# An antibody Fv against the heme-degrading monooxygenase HmoA

The starting design is an antibody Fv set against HmoA, a heme-degrading monooxygenase from Paenibacillaceae, possibly represented here by a single domain.

Target sequence: MISEVASLYIIDGLASEFESQFRRASPLLSGSRGYISHELHKCIEERNKYLLMIKWRSVSDHLISFKQSTAYEEWRLMLAPFFDSAVEAEHYISIRLPSTNSDTSKVSEGPI

Starting design: VH: QVQLVQSGGGVVQPGRSLKLSCLASGYTFTKGWMNWVKQRPGRGLEWIGRINTRVGYTHYNQDFKDRFTISRDKSKNTLYLQMNSLRPEDTAVYYCARDIQFEGLDWGQGTLVTVSS VL: DIQMTQSPSTLSASVGDRVTITCKASENINTFLSWYQQKPGKAPKLLIYGASNLHTGVPSRFSGSGSGTDFTLTISSLQPDDFATYYCGQLKGRPSTFGQGTKVEVK

Computed backbone of the complex, before any changes:
């Protein structure tokens, strides 16, 4: 399972229209092979900045199945007019962390 | 087929103004950015700026921002470069170019501007 | 500003040679790099976009590679039509910037 993360910078004044168009475009993403979930987060500290987070089964599902699809082309054409800059994405593997004390009445991790 | 047909060049005296045109066809004009690029004779390429053709929002190279203005007319599928207070060093070929989502440029044929006394 | 430095500035080659041109960005530009071919008196022609994607109608002997700061254009077997000046360019940073060019000429 891979997390794709991209910062999106939206042309000033177009944030509300972008959010509406993103909702319309979401089925193109969620209908894709290997898709698990996605979230769009609006930055509190910086206007017109968003974080897009997408979970995929694998990098090849993202790079091969989606990026080469007609769904990707349509998704891109619907959203690209709103971007103030190039969109770059990075891919992450989750690092398992110990549960917090609020979650672990039955098991404590060692001296960590 | 994407085509960018440029016009409006010529020979002008220093201190004068000139407006270049770039007619776009073969794609949806309002779905992207369009750029202007300068090339002096025998020199490299120098980016002037770009405009979002849907909303008219612009980015400029600071070297050109005070004398050059980029605009467009959506009803005519036409991009413009207004050049004011022209100097001899503005003598160049000026290209319009379609932006491919910040990954590359698709160029018009170029327009020669000659600024001489 | 992101500086784009091409190497070499001039390259002498024969038909059939493998030609390699490099482009170095002063900052990370991910894969937002393009390659252009320009012949005297003509507009630049897009060859490669997004570092490695061949533009429509460009012969398959052209290829691009690299990411981050170091990029390469390769012509696998030089043809007579390939003698020209080549530019790299980036549109990620503002201002957009281009390399100084590499002239590929007859040996």
């Amino acid at each position: 399972m891979i997390s794709e993360v991209a910062s999106l910078y939206i042309i000033d004044g177009l944030a509300s229209e972008f959010e509406s168009q993103f909702r319309r475009a979401s089925p193109l993403l969620s209908g894709s092979r290997g898709y698990i979930s996605h979230e769009l987060h609006k930055c509190i500290e910086e206007r017109n900045k968003y974080l897009l987070m997408i979970k995929w089964r694998s990098v090849s599902d993202h790079l091969i199945s989606f990026k080469q699809s007609t769904a990707y082309e349509e998704w891109r054409l619907m959203l690209a007019p709103f971007f103030d800059s190039a969109v770059e994405a990075e891919h992450y593997i989750s690092i398992r962390l110990p549960s917090t004390n609020s979650d672990t009445s039955k098991v404590s991790e060692g001296p960590i | 087929q994407v085509q960018l047909v440029q016009s409006g060049g010529g020979v002008v005296q220093p201190g004068r103004s000139l407006k270049l045109s770039c007619l776009a066809s073969g794609y949806t004009f309002t779905k992207g950015w369009m750029n202007w690029v300068k090339q002096r004779p025998g020199r490299g390429l120098e980016w002037i700026g770009r405009i979002n053709t849907r909303v008219g929002y612009t980015h400029y190279n600071q070297d050109f921002k005070d004398r050059f203005t980029i605009s467009r007319d959506k009803s005519k599928n036409t991009l413009y470069l207004q050049m004011n207070s022209l100097r001899p060093e503005d003598t160049a070929v000026y290209y319009c170019a379609r932006d491919i989502q910040f990954e590359g440029l698709d160029w018009g044929q170029g327009t020669l501007v000659t600024v001489s006394s | 500003d992101i500086q784009m430095t091409q190497s070499p500035s001039t390259l002498s080659a024969s038909v059939g040679d493998r030609v390699t041109i490099t482009c170095k960005a002063s900052e990370n530009i991910n894969t937002f790099l393009s390659w252009y071919q320009q012949k005297p008196g003509k507009a630049p022609k897009l060859l490669i976009y997004g570092a490695s994607n061949l533009h429509t109608g460009v012969p398959s002997r052209f290829s691009g590679s690299g990411s981050g700061t170091d990029f390469t254009l390769t012509i696998s077997s030089l043809q007579p039509d390939d003698f020209a000046t080549y530019y790299c360019g980036q549109l990620k940073g503002r201002p957009s910037t281009f390399g100084q060019g590499t002239k590929v000429e007859v040996k």

Binder residues carry the prefix H: (heavy chain) or L: (light chain), target residues carry none, and numbering is sequential along each chain. All structures and binding effects described here are computed, not measured.

The Fv sits across the target loop running from Phe83 to Val87. H:Trp33 and H:Asn52 rest against Ile11 and hydrogen-bond to the backbone of Phe83 and Pro81, respectively. H:Tyr57 also meets Ile11, while H:Val55 and H:Arg54 reach the helical residues Leu14 and Glu17. In CDR-H3, H:Gln101 hydrogen-bonds to Arg76 and H:Phe102 covers Ser85 and Ala86. Asp84 is held by H:His59 and L:Arg94, and L:Asn30, L:Phe32 and L:Lys92 gather around the strand residue Glu88.

Each variant is built on, and compared with, the reference: the best design up to that point.

## 1. L:Leu91Gly

L:Leu91, in CDR-L3, has no steady contact with the target. Replacing it with glycine leaves predicted affinity essentially unchanged, and the reference stays. The glycine makes no steady contact either. A salt bridge appears between H:Glu103 and Arg76, but brings no evident net benefit.

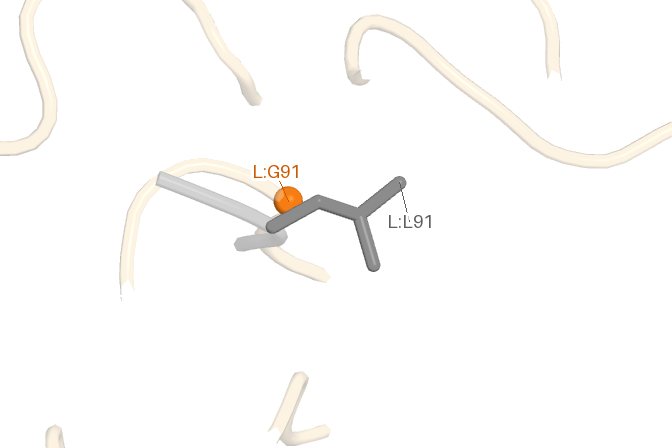
L:Leu91Gly, with the old side chain in gray and the new residue in orange; target residues, blue in these close-ups, are too distant to be drawn here. Each close-up shows one of several predicted models, with close polar atoms joined by dashes; the description keeps to bonds found in a majority of the models.

## 2. H:Trp33Val

H:Trp33, in CDR-H1, lies against Ile11 and hydrogen-bonds to the Phe83 backbone. Valine brings a large predicted loss and is not kept. The variant cannot be placed reliably on the target, so its contacts are unknown. Valine lacks both the broad ring and the NH donor of tryptophan, and either could matter.

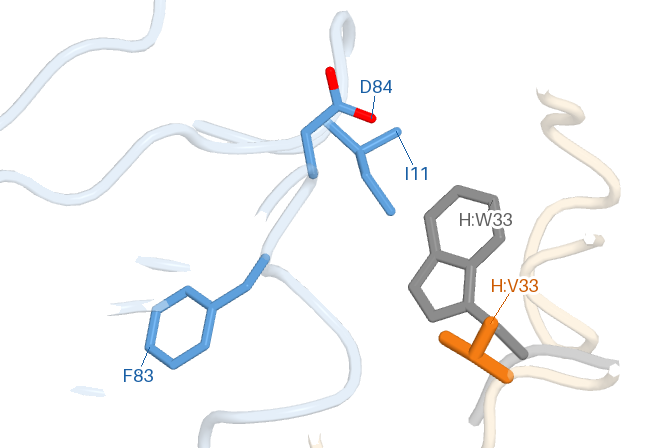
H:Trp33Val with target residues Ile11, Phe83 and Asp84.

## 3. H:Val55Leu

H:Val55, in CDR-H2, makes a hydrophobic contact with Leu14. With leucine, predicted affinity decreases, so valine stays. The new side chain still touches Leu14, and the contacts alone do not explain the result. The shorter, beta-branched valine may simply fit this spot better.

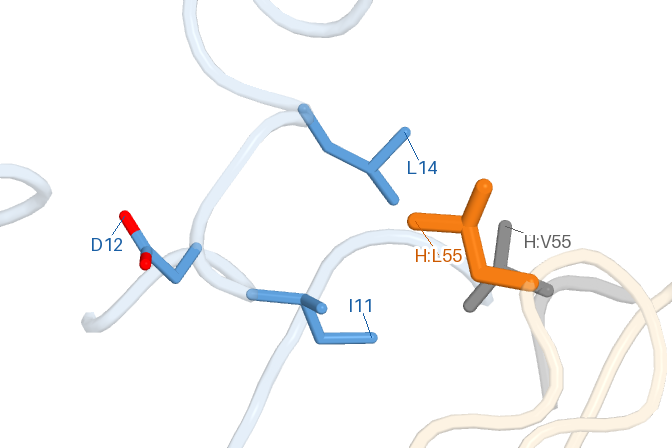
H:Val55Leu beside target residues Ile11, Asp12 and Leu14.

## 4. L:Arg94Thr

L:Arg94, in CDR-L3, forms a salt bridge with Asp84. Threonine is predicted to weaken binding sharply and is dropped. No dependable binding geometry emerges. A short, neutral side chain cannot replace arginine's reach or charge, which probably leaves the Asp84 carboxylate poorly compensated.

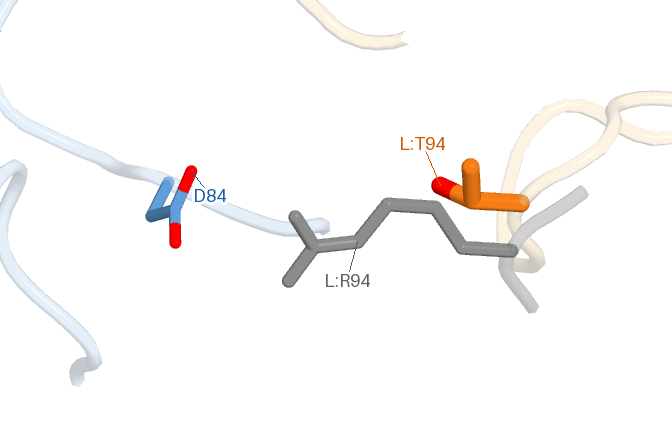
L:Arg94Thr with target residue Asp84.

## 5. H:Phe102Leu

H:Phe102 lies over Ser85 and Ala86. Predicted affinity falls steeply with leucine, and the reference is unchanged. The position of the Fv on the target becomes uncertain. Since leucine is also hydrophobic, the result suggests that these small loop residues need the broad, flat cover of a ring.

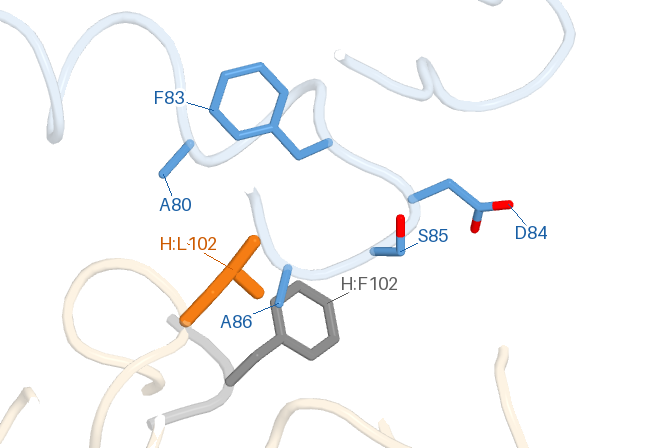
H:Phe102Leu with target residues Ala80 and Phe83 through Ala86.

## 6. H:Tyr57Ala

H:Tyr57, in CDR-H2, rests against Ile11. Alanine is predicted to strengthen binding, and this variant becomes the reference. H:Ala57 only grazes Ile11, but H:Gln101 now contacts Ala80 and L:Arg94 adds a hydrogen bond to the Asp84 backbone. Removing the bulky ring may let the Fv settle more closely elsewhere, while H:Trp33 and H:Asn52 continue to cover Ile11.

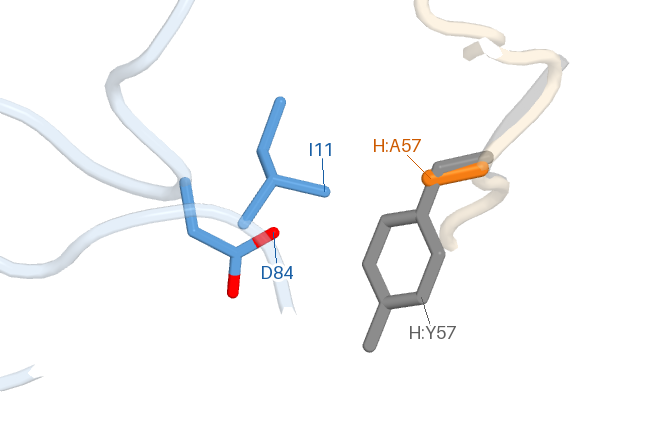
H:Tyr57Ala with target residues Ile11 and Asp84.

## 7. H:Phe102Val

In the new reference, H:Phe102 spans Asp84, Ser85 and Ala86. Valine is expected to hurt binding badly, so phenylalanine remains. As with leucine, the modelled complex is too uncertain to interpret. Both aliphatic replacements point to ring size and shape mattering more than hydrophobicity alone.

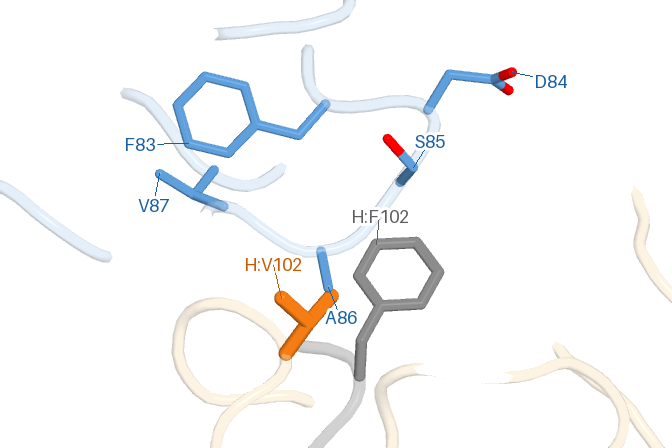
H:Phe102Val alongside the target loop from Phe83 to Val87.

## 8. L:Phe32Met

L:Phe32, in CDR-L1, lies along Ala86, Val87 and Glu88. The change to methionine gives a predicted loss and is not carried forward. Methionine keeps Ala86 and Glu88 but loses Val87, while H:Gln101 gains close contact with Arg76. A narrow, flexible chain probably covers this stretch less well than a rigid ring.

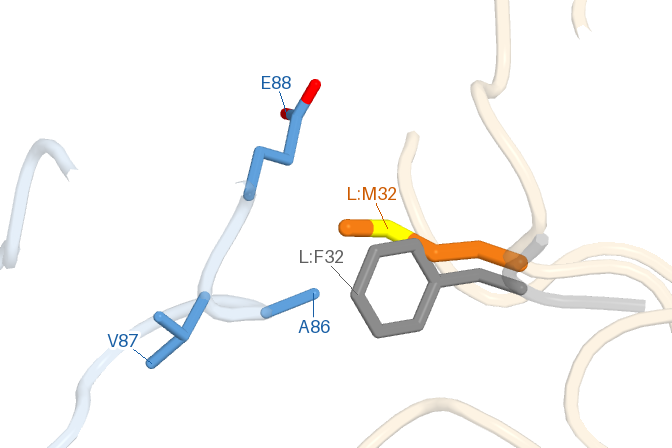
L:Phe32Met with target residues Ala86, Val87 and Glu88.

## 9. H:Thr30Ile

H:Thr30, in CDR-H1, makes no persistent contact with the target. Predicted affinity holds about level with isoleucine, and the reference stands. Isoleucine finds no steady partner either, so its extra hydrophobic surface apparently goes unused.

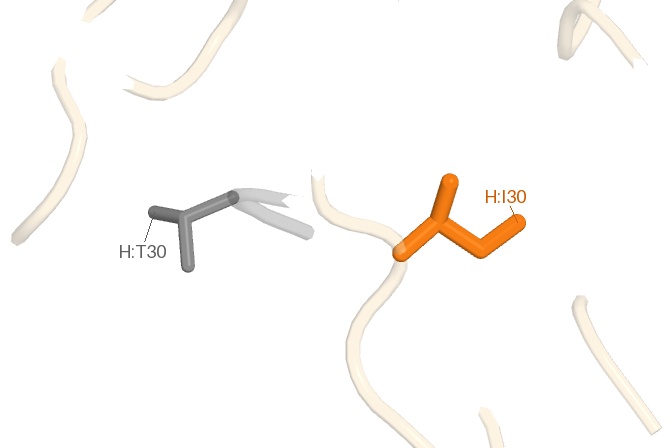
H:Thr30Ile, with the old binder laid onto the new pose and no target residue near enough to show.

## 10. H:His59Asn

H:His59, in CDR-H2, sits against Asp84 and hydrogen-bonds to it. Predicted affinity falls with asparagine, and histidine is retained. H:Asn59 has no steady target contact. H:Arg50 gains a hydrogen bond to the Asp84 backbone, but L:Arg94 loses its own. Asparagine can donate hydrogen bonds, yet seems too short to stand in for the imidazole here.

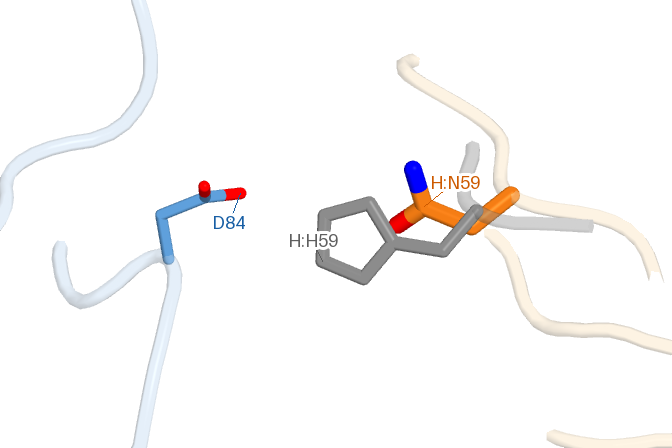
H:His59Asn with target residue Asp84.

## 11. H:Asn52Phe

H:Asn52, in CDR-H2, touches Ile11 and hydrogen-bonds to the Pro81 backbone. Phenylalanine produces a large predicted loss and is discarded. No trustworthy arrangement of the complex is found. The ring cannot supply the side-chain hydrogen bond and probably crowds a space suited to a small amide.

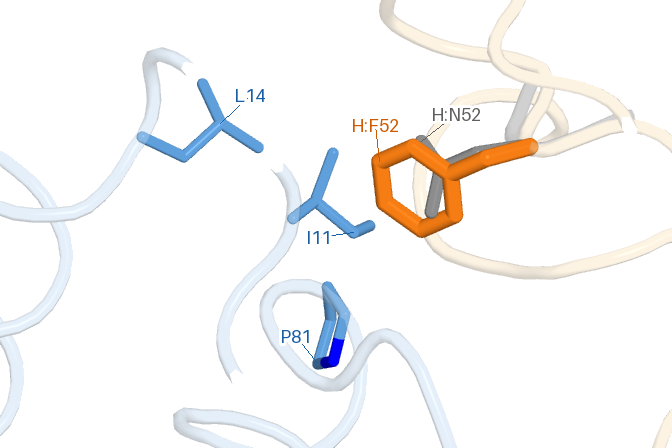
H:Asn52Phe among target residues Ile11, Leu14 and Pro81.

## 12. L:Arg94Gln

L:Arg94 now engages Asp84 through both a salt bridge and a backbone hydrogen bond. Glutamine is predicted to weaken binding, so arginine stays. L:Gln94 makes no lasting contact with the target. The predicted loss is milder than with threonine, though against a different reference, and both results suggest that Asp84 needs a long, positively charged partner.

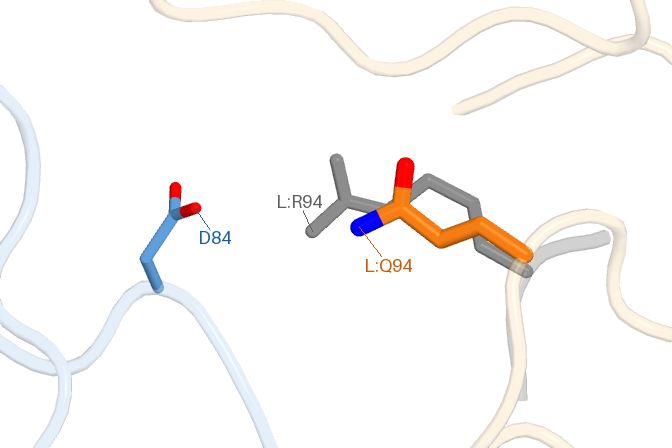
L:Arg94Gln with target residue Asp84.

## 13. H:Lys31Thr

In the current reference, H:Lys31 of CDR-H1 leans on Pro81. With threonine, predicted affinity rises, and the variant becomes the reference. H:Thr31 contacts the helical residue Leu77 instead. A compact, uncharged side chain with a methyl group plausibly suits this nonpolar patch better than a long, charged lysine.

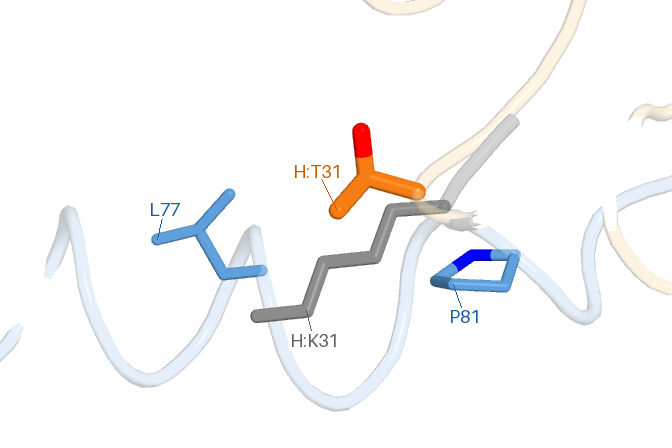
H:Lys31Thr with target residues Leu77 and Pro81.

## 14. H:Thr30Ile

The same edit as in variant 9 is made in the updated reference, where H:Thr30 just brushes Pro81. Again there is no clear change in predicted affinity, and threonine stays. Isoleucine has no steady contact, so the faint touch on Pro81 appears to contribute little.

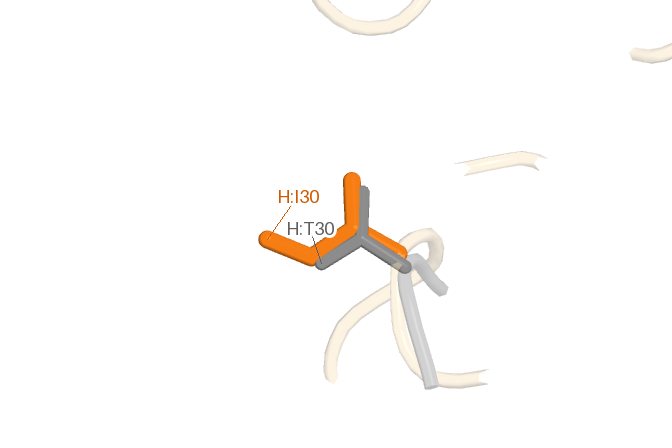
H:Thr30Ile, with no target residue close enough to be drawn.

## 15. H:Arg54Tyr

H:Arg54, in CDR-H2, forms a salt bridge with Glu17 and by now also touches Phe82. Tyrosine gives a predicted gain, and this variant becomes the reference. H:Tyr54 hydrogen-bonds to Glu17 and lies against Glu17, Pro81 and Phe82, while L:Asn30 gains close contact with Glu88. Tyrosine likely preserves a polar partner for the carboxylate while covering the neighboring nonpolar surface, which appears to outweigh the lost charge pair.

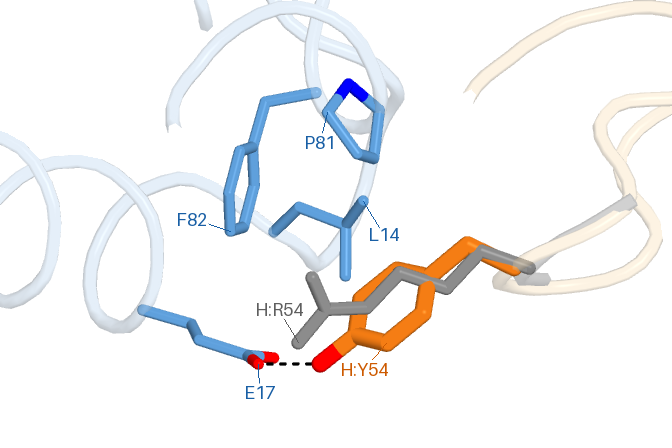
H:Arg54Tyr with target residues Leu14, Glu17, Pro81 and Phe82.

## The final design

The best design overall is variant 15, which carries H:Lys31Thr/H:Arg54Tyr/H:Tyr57Ala and the original light chain. Its predicted affinity is far higher than that of the start, and its interface is modelled with confidence.

Final design: VH: QVQLVQSGGGVVQPGRSLKLSCLASGYTFTTGWMNWVKQRPGRGLEWIGRINTYVGATHYNQDFKDRFTISRDKSKNTLYLQMNSLRPEDTAVYYCARDIQFEGLDWGQGTLVTVSS VL: DIQMTQSPSTLSASVGDRVTITCKASENINTFLSWYQQKPGKAPKLLIYGASNLHTGVPSRFSGSGSGTDFTLTISSLQPDDFATYYCGQLKGRPSTFGQGTKVEVK

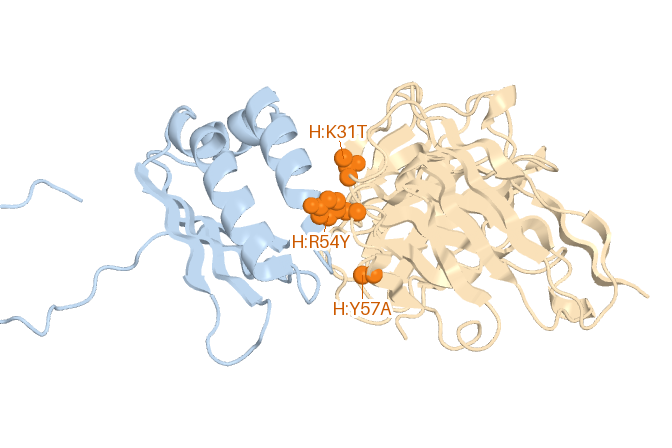
The whole final complex, with the target in pale blue, the binder in pale orange and the side chains that differ from the start as orange spheres.

## What the predictions favor against HmoA

The predictions favor aromatic cover along the target's Phe83 to Glu88 stretch: tryptophan at H:33, bonding to the Phe83 backbone beside Ile11, phenylalanine at H:102 over Asp84 to Ala86, and phenylalanine at L:32 against Ala86 and Glu88. Every non-aromatic replacement tried at these positions lowers predicted affinity, most severely at H:33 and H:102.

The acidic residues call for different partners. Asp84 is best served by arginine at L:94 together with histidine at H:59, and shorter neutral substitutes are expected to hurt. At Glu17, a tyrosine at H:54 that also reaches Pro81 and Phe82 is favored over a salt bridge. H:Gln101 at Arg76, and L:Asn30 and L:Lys92 at Glu88, remain in the interface but are untested.

Elsewhere, compact side chains are favored: asparagine at H:52 for the Pro81 backbone, valine at H:55 against Ile11 and Leu14, alanine at H:57, and threonine at H:31 against Leu77. Added bulk around Ile11 and Leu14 is best avoided, and the edits tried at H:30 and L:91, which lack steady target contacts, offer no clear predicted gain.